# Side-chain edits in a minibinder against a Roseivivax heme NO binding protein

A helical phenylalanine, set among leucines and arginines, was the most distinctive residue of the site on the target, a heme NO binding domain-containing protein from Roseivivax.

Target sequence: MHGLINRTLQVFIVDTYGAACWAVVVRRAEVAPPEFEALLRYDAELTDRLMEAIATELGRPIDAVLEDVGTYLVSHPNAQAIRRLLRFCGTDFVDFLYSLEDLPDRARLVLLDVHLPEIDVTEEREDRFVIRCRGDLPWFSHLLAGLVRAMADDYGVLAVLEHARVAGGGSLHVSIIQSDYAEERDFVLGSLGRGGRCTQ

The starting design was a helical minibinder of 87 residues: GARELREALQEFIDVLEENEAEYRRMSKDEKAEFISDARDEIGGGLESGDAFENLALSVLSAGSDIDKLKAVMRDQIEFLRENFPNQ

Predicted structure:
Amino acid sequence: MHGLINRTLQVFIVDTYGAACWAVVVRRAEVAPPEFEALLRYDAELTDRLMEAIATELGRPIDAVLEDVGTYLVSHPNAQAIRRLLRFCGTDFVDFLYSLEDLPDRARLVLLDVHLPEIDVTEEREDRFVIRCRGDLPWFSHLLAGLVRAMADDYGVLAVLEHARVAGGGSLHVSIIQSDYAEERDFVLGSLGRGGRCTQ
Amino acid sequence: GARELREALQEFIDVLEENEAEYRRMSKDEKAEFISDARDEIGGGLESGDAFENLALSVLSAGSDIDKLKAVMRDQIEFLRENFPNQ
């Protein structure tokens, strides 16, 4: 398993629940060293132990935690660099959705031996999209669900997202309710309260 | 630090521009190899793991399209200049 997911879990837990929580997670998972590097390889079993330890320590289903991780990557103040980079995936929310189809190929550019699930994006009808994940990472669609939901808010789009699990993956059903609600509401709700753009 | 990352991003842009015509003719797999080699060569000199991660995330965001790669990297350079102006 590539270290990106392990590193992401680490920074999420530290930022959201604190370093003490992370220390307990690491000990429960029997992981050493307690620090992860995004570009290193780790055993997939290690990632599985880490996710199980997180779910146990938080008392929450890992699927729900992974959706929160996806939201964290977009919405948390410490993830501003990631949020900015995600906005380059598309000029608007629909462009962003279609950009997900080449995410596995983009990941291979930087993360050797990573095989993200194949992603297909189709418009079933006007303003209703289906994102299908097919592959060996059953947890991936949950992370993607949280991320897509948060990105809709970031683009100022009101959308309803439903997640359905299938063997070896999942489907995300995205219905755009209002594509332009956000100019004032999202700025007020999504900003740091004082200037809109966070540069930290 | 931020100067180190800005210099790496600019060097990556320079390599892309020097090889632009050839790069545009490359297959998807050839582009992936080119990017991987450039990233490793440029990133191999970085002292900070965070700086190398941010270089990798810039590539992840842009993919293999040369115009998007340059745009993302230029935007990152400007962000770093605005937020870390003493470097």

Nothing was measured experimentally, and both the structures and the effects on binding were computed. Each variant was made from, and compared with, the best design at that point, called the baseline.

## S36I

S36 lay in helix 2 of the binder. Its contacts were unknown, because the starting design could not be placed reliably on the target. After S36I, the predicted affinity was about the same. The variant could not be placed either, so there were no contacts to interpret, and serine was retained.

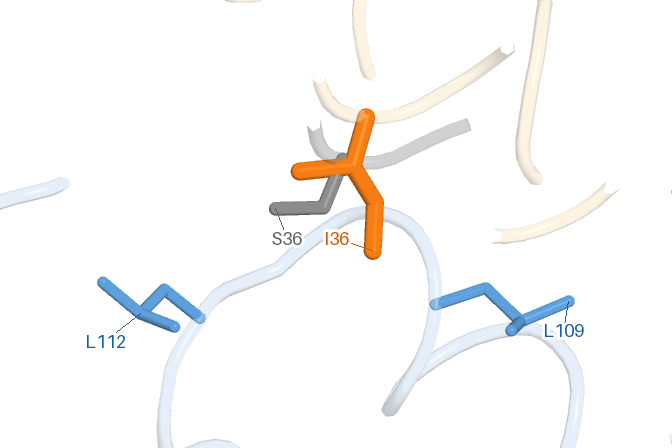
The S36I edit with target L109 and L112, showing the old side chain in gray, the new one in orange and the target residues in blue. In every panel, a dashed line is a polar contact in that particular model; the text follows the consensus of the predictions, so the two can differ.

## L57R and N83V

This variant put a charge in place of L57 in binder helix 3 and a nonpolar group in place of N83 in helix 4, neither of which had known partners. Its modelled interface was likely worse than that of the baseline. No dependable binding geometry emerged, and the loss could not be assigned to either edit. Both were dropped.

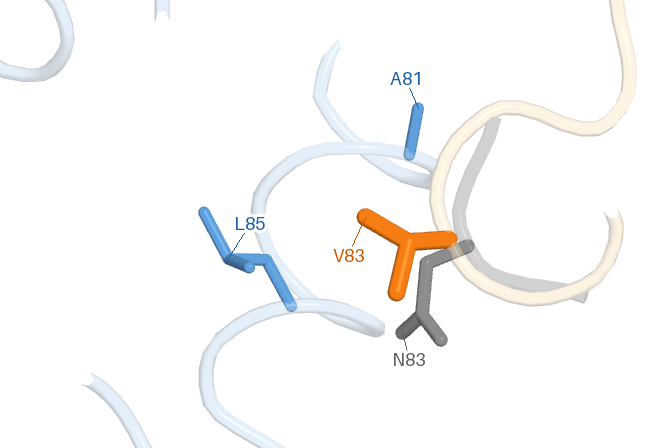
The N83V edit with target A81 and L85, the old binder overlaid on the new pose.

## L60I

L60I moved the branch point of a side chain in binder helix 3, where the leucine's contacts were likewise undefined. Relative to the baseline, the predicted affinity was greatly raised, and the edit was carried forward.

The binder now took up a well-defined position. I60 made a backbone hydrogen bond to target R106 and nestled against R106, A107, V110 and L111. Leucine and isoleucine are equal in size and similarly hydrophobic, so the gain probably came from shape, with a branch next to the backbone fitting this patch more closely.

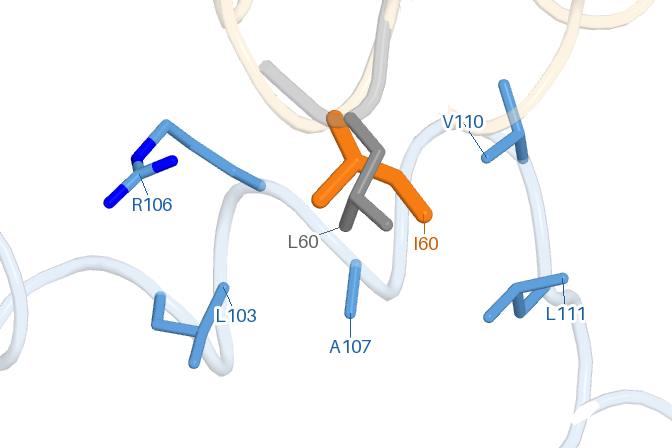
The L60I edit among target L103, R106, A107, V110 and L111.

## D75N

D75, in binder helix 4, formed a salt bridge with target R84 and rested against F88 and L189. With D75N made, the binder was expected to bind far more weakly. It no longer had a reliable placement, and the edit was discarded. Asparagine keeps roughly the shape of aspartate without its charge, which suggested that the attraction to R84 helped to hold the complex together.

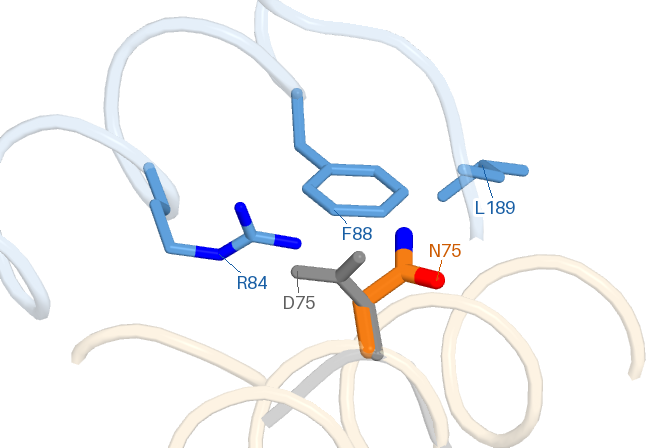
The D75N variant overlaid on the earlier pose, with target R84, F88 and L189.

## G49R

G49, in binder helix 3, had no consistent contact with the target. What G49R did to predicted binding was strengthen it, and the variant became the baseline.

The arginine lay against target E37 and formed a salt bridge with it. The binder also shifted, so that its E53 gained a hydrogen bond to the backbone of target A38 and lost contact with target L4. A long, positive side chain plausibly reached an acidic loop that glycine could not, although replacing glycine may also have steadied the helix.

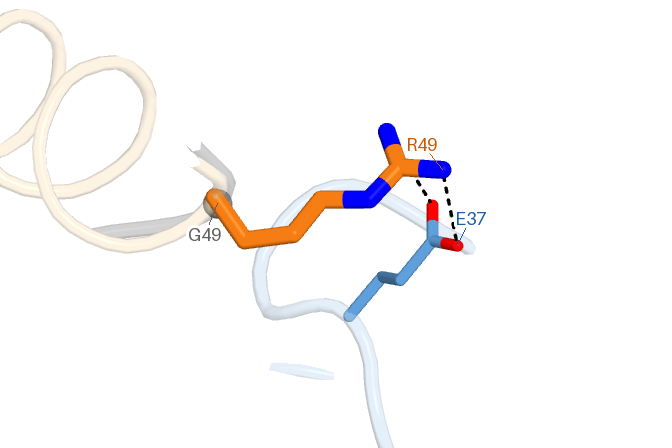
The G49R edit beside target E37.

## R74I

R74I replaced an arginine in binder helix 4 that had no regular partner on the target. In the predictions, this form performed on a par with the baseline. Isoleucine found no lasting contact either, which probably explained why so different a side chain mattered so little. The edit was not kept.

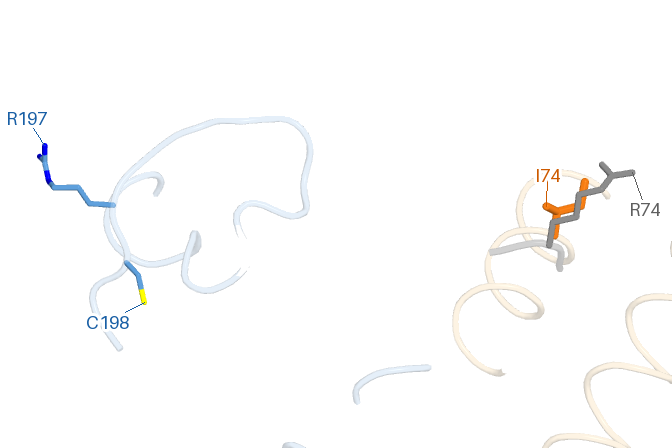
The R74I edit with target R197 and C198.

## S61A

S61, in binder helix 3, touched target L85 and hydrogen-bonded to its backbone. After S61A, the computed affinity was essentially unchanged. Alanine gave up the hydrogen bond but still sat against L85. The bond may have been worth little, since a hydroxyl must shed water to form one. The baseline kept its serine.

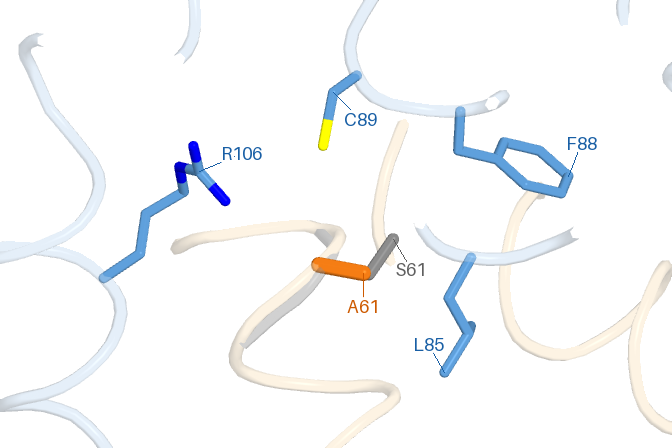
The S61A edit with target L85, F88, C89 and R106.

## D75N in the presence of G49R

D75N was made again on the baseline carrying R49, in which binder D75 paired with target R84 and leaned on F88. The predicted interface was much poorer than that of the baseline, and aspartate stayed.

This time the contacts could be read. N75 touched target F88 and L189 and held R84 through a hydrogen bond, while binder F79 lost its contacts with target Q80 and A81. A neutral hydrogen bond was apparently no substitute for the charge pair.

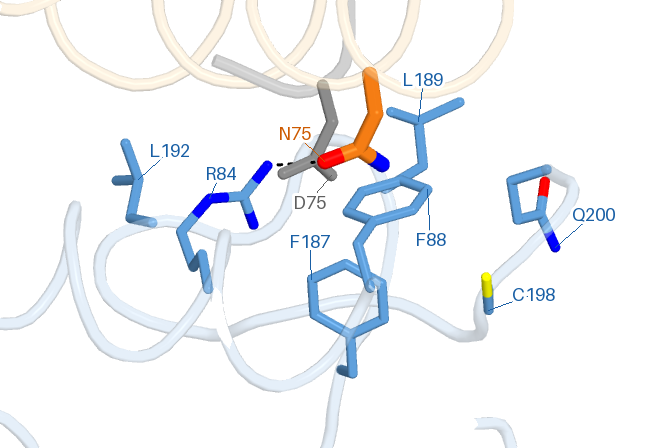
The D75N edit with target residues including R84, F88 and L189.

## R74P

R74P placed proline in binder helix 4, at a position where arginine made no persistent contact. Compared with the baseline, the modelled affinity was sharply lowered. The variant had no trustworthy pose and was set aside. Because isoleucine had been tolerated here, loss of the arginine was an unlikely cause. Proline, which lacks the backbone hydrogen needed for helical bonding, more probably distorted the helix right beside D75.

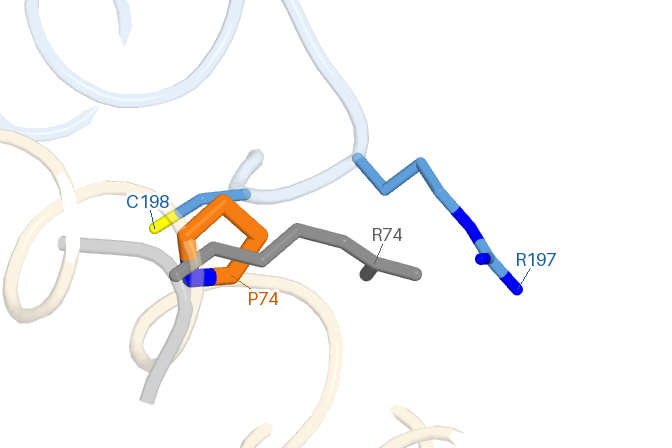
The R74P variant overlaid on the earlier pose, with target R197 and C198.

## E53Q

E53, in binder helix 3, formed a salt bridge with target R7, touched A38 and hydrogen-bonded to the A38 backbone. With E53Q in place, the binder was predicted to bind about equally well.

Glutamine lost both polar interactions but lay against target L4 and A38, and binder L57 also reached L4. The added packing may have offset the lost bonds. Glutamate was retained.

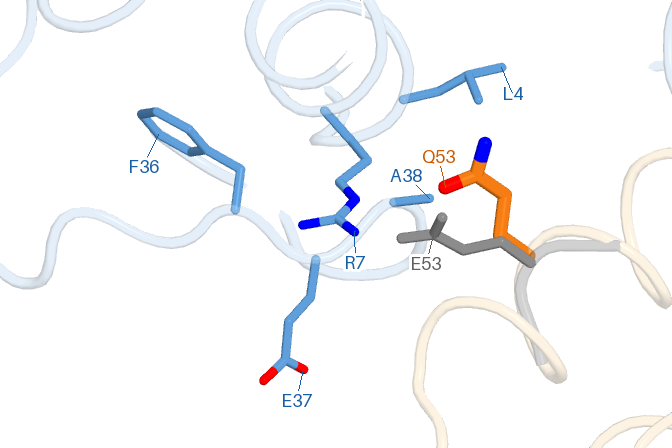
The E53Q edit with target L4, R7, F36, E37 and A38.

## V59W

V59W greatly enlarged a residue of binder helix 3 that sat against target L109 and V110. The tryptophan form performed far worse than the baseline in the predictions and was not adopted.

W59 touched only V110. Elsewhere, the salt bridge from binder K28 to target D105 disappeared, as did the contact between binder A56 and target L39. The ring was probably too bulky for a space suited to valine and held the neighbouring surfaces apart.

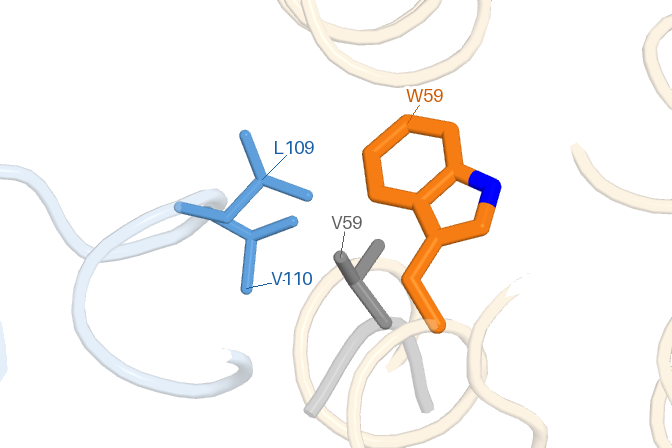
The V59W edit beside target L109 and V110.

## I60T and R74I

This variant combined I60T with R74I. Binder I60 had been lodged against target R106, A107, V110 and L111, whereas binder R74 had no stable partner. Together the edits weakened predicted binding severely, and neither was kept.

The binder could no longer be positioned with confidence. R74I alone had been neutral, so I60T was the likely cause. Threonine branches like isoleucine but is smaller and polar. Taken with the result for leucine, this suggested that the patch required both the shape and the nonpolar bulk of isoleucine.

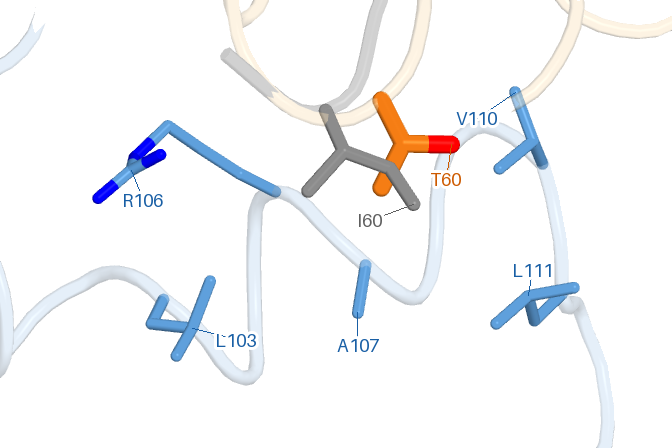
The I60T edit overlaid on the earlier pose, with target L103, R106, A107, V110 and L111.

## F79L

F79, in binder helix 4, lay across target Q80, A81 and R84. After F79L, the predicted affinity was far lower, and phenylalanine remained.

The binder adopted a different pose, with leucine touching target A81, R84, L85 and V110 but not Q80. The broad aromatic ring may have set helix 4 in a favourable position that the smaller leucine could not maintain, despite its new neighbours.

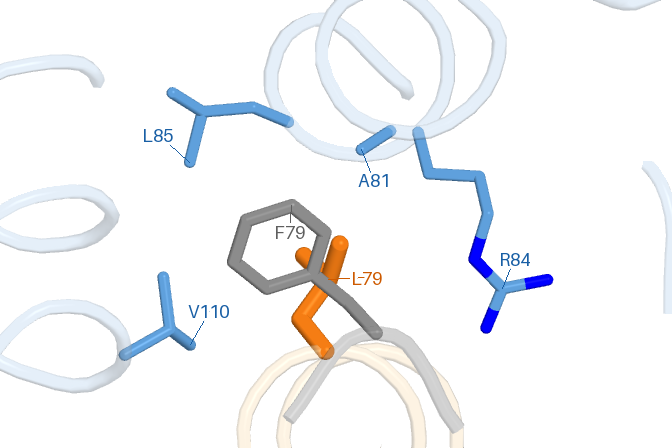
The F79L edit with target A81, R84, L85 and V110, the old binder overlaid on the new pose.

## D75E

D75E lengthened the acidic binder side chain that paired with target R84 and touched F88. The computed interface was likely inferior to the baseline's, so the edit was dropped. Glutamate still met F88 but made no salt bridge. Charge alone therefore seemed insufficient, as the extra methylene probably carried the carboxylate out of alignment with R84.

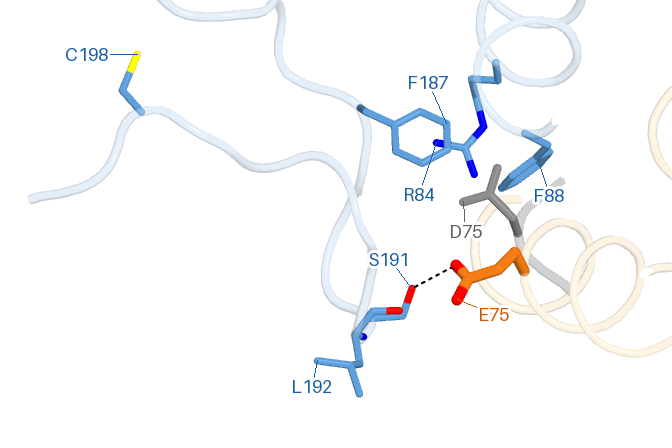
The D75E edit with target residues including R84, F88 and F187.

## R39F and S61A

R39F, in binder helix 2, was combined with S61A. R39 had touched target V110 and hydrogen-bonded to its backbone, and binder S61 had done the same with target L85. Relative to the baseline, the predicted affinity rose by a large margin, and both edits were kept.

Both hydrogen bonds were lost, but F39 covered target L39 and V110, and A61 stayed against L85. Binder S36 gained a hydrogen bond to the backbone of target L109, binder I35 lost contact with L109, and binder K68 met target F88. Since S61A alone had been neutral, R39F probably supplied the gain by laying an aromatic ring on a nonpolar surface, although a joint effect could not be excluded.

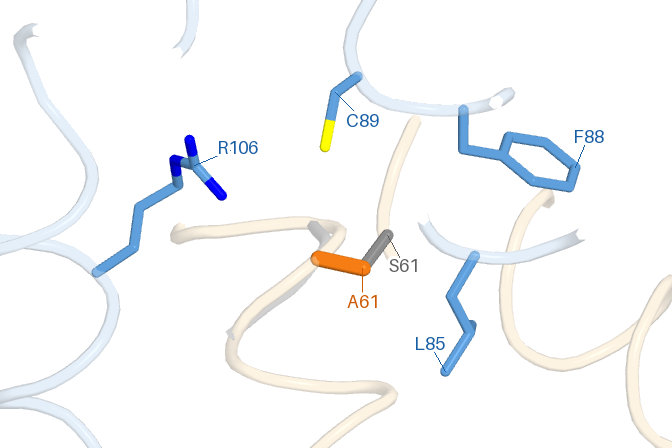
The S61A edit of the paired variant, with target L85, F88, C89 and R106.

## The best design and what the target favoured

The best design carried R39F, G49R, L60I and S61A, and was predicted to bind far better than the start, through a confidently modelled interface.

Its sequence was: GARELREALQEFIDVLEENEAEYRRMSKDEKAEFISDAFDEIGGGLESRDAFENLALSVIAAGSDIDKLKAVMRDQIEFLRENFPNQ

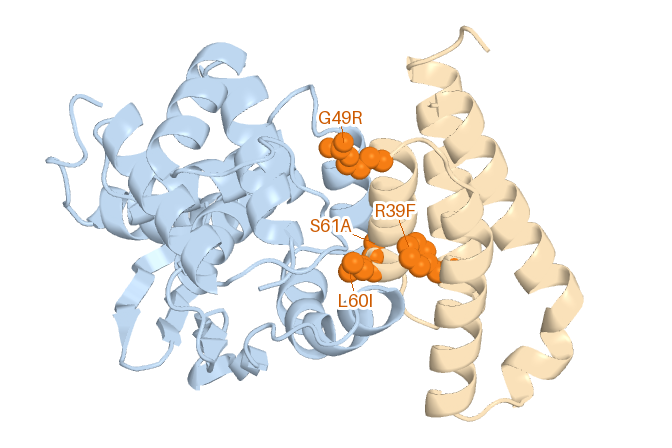
The whole final complex, with the target in pale blue, the binder in pale orange and the side chains that differ from the start as orange spheres.

The predictions favoured closely fitted nonpolar side chains around target V110. These were isoleucine at binder position 60, a compact valine at 59 and, by inference, phenylalanine at 39, which joined binder F52 and A56 on target L39. Along helix 4, they favoured aspartate at 75, with the charge and length to pair with target R84, and phenylalanine at 79 against target Q80, A81 and R84. Binder K68, V72 and D75 gathered around target F88.

Near the target's acidic loop, arginine was preferred to glycine at binder position 49. In the final model it paired with target E35 and lay against E37, though close to the like charge of target R7, which binder D50 and E53 engaged. Binder positions 53, 61 and 74 tolerated glutamine, alanine and isoleucine respectively.

The predictions argued against leucine or threonine at 60, tryptophan's bulk at 59, a neutral or longer side chain at 75, leucine at 79 and proline within helix 4. At the positions that carried the modelled interface, even conservative exchanges could have large effects.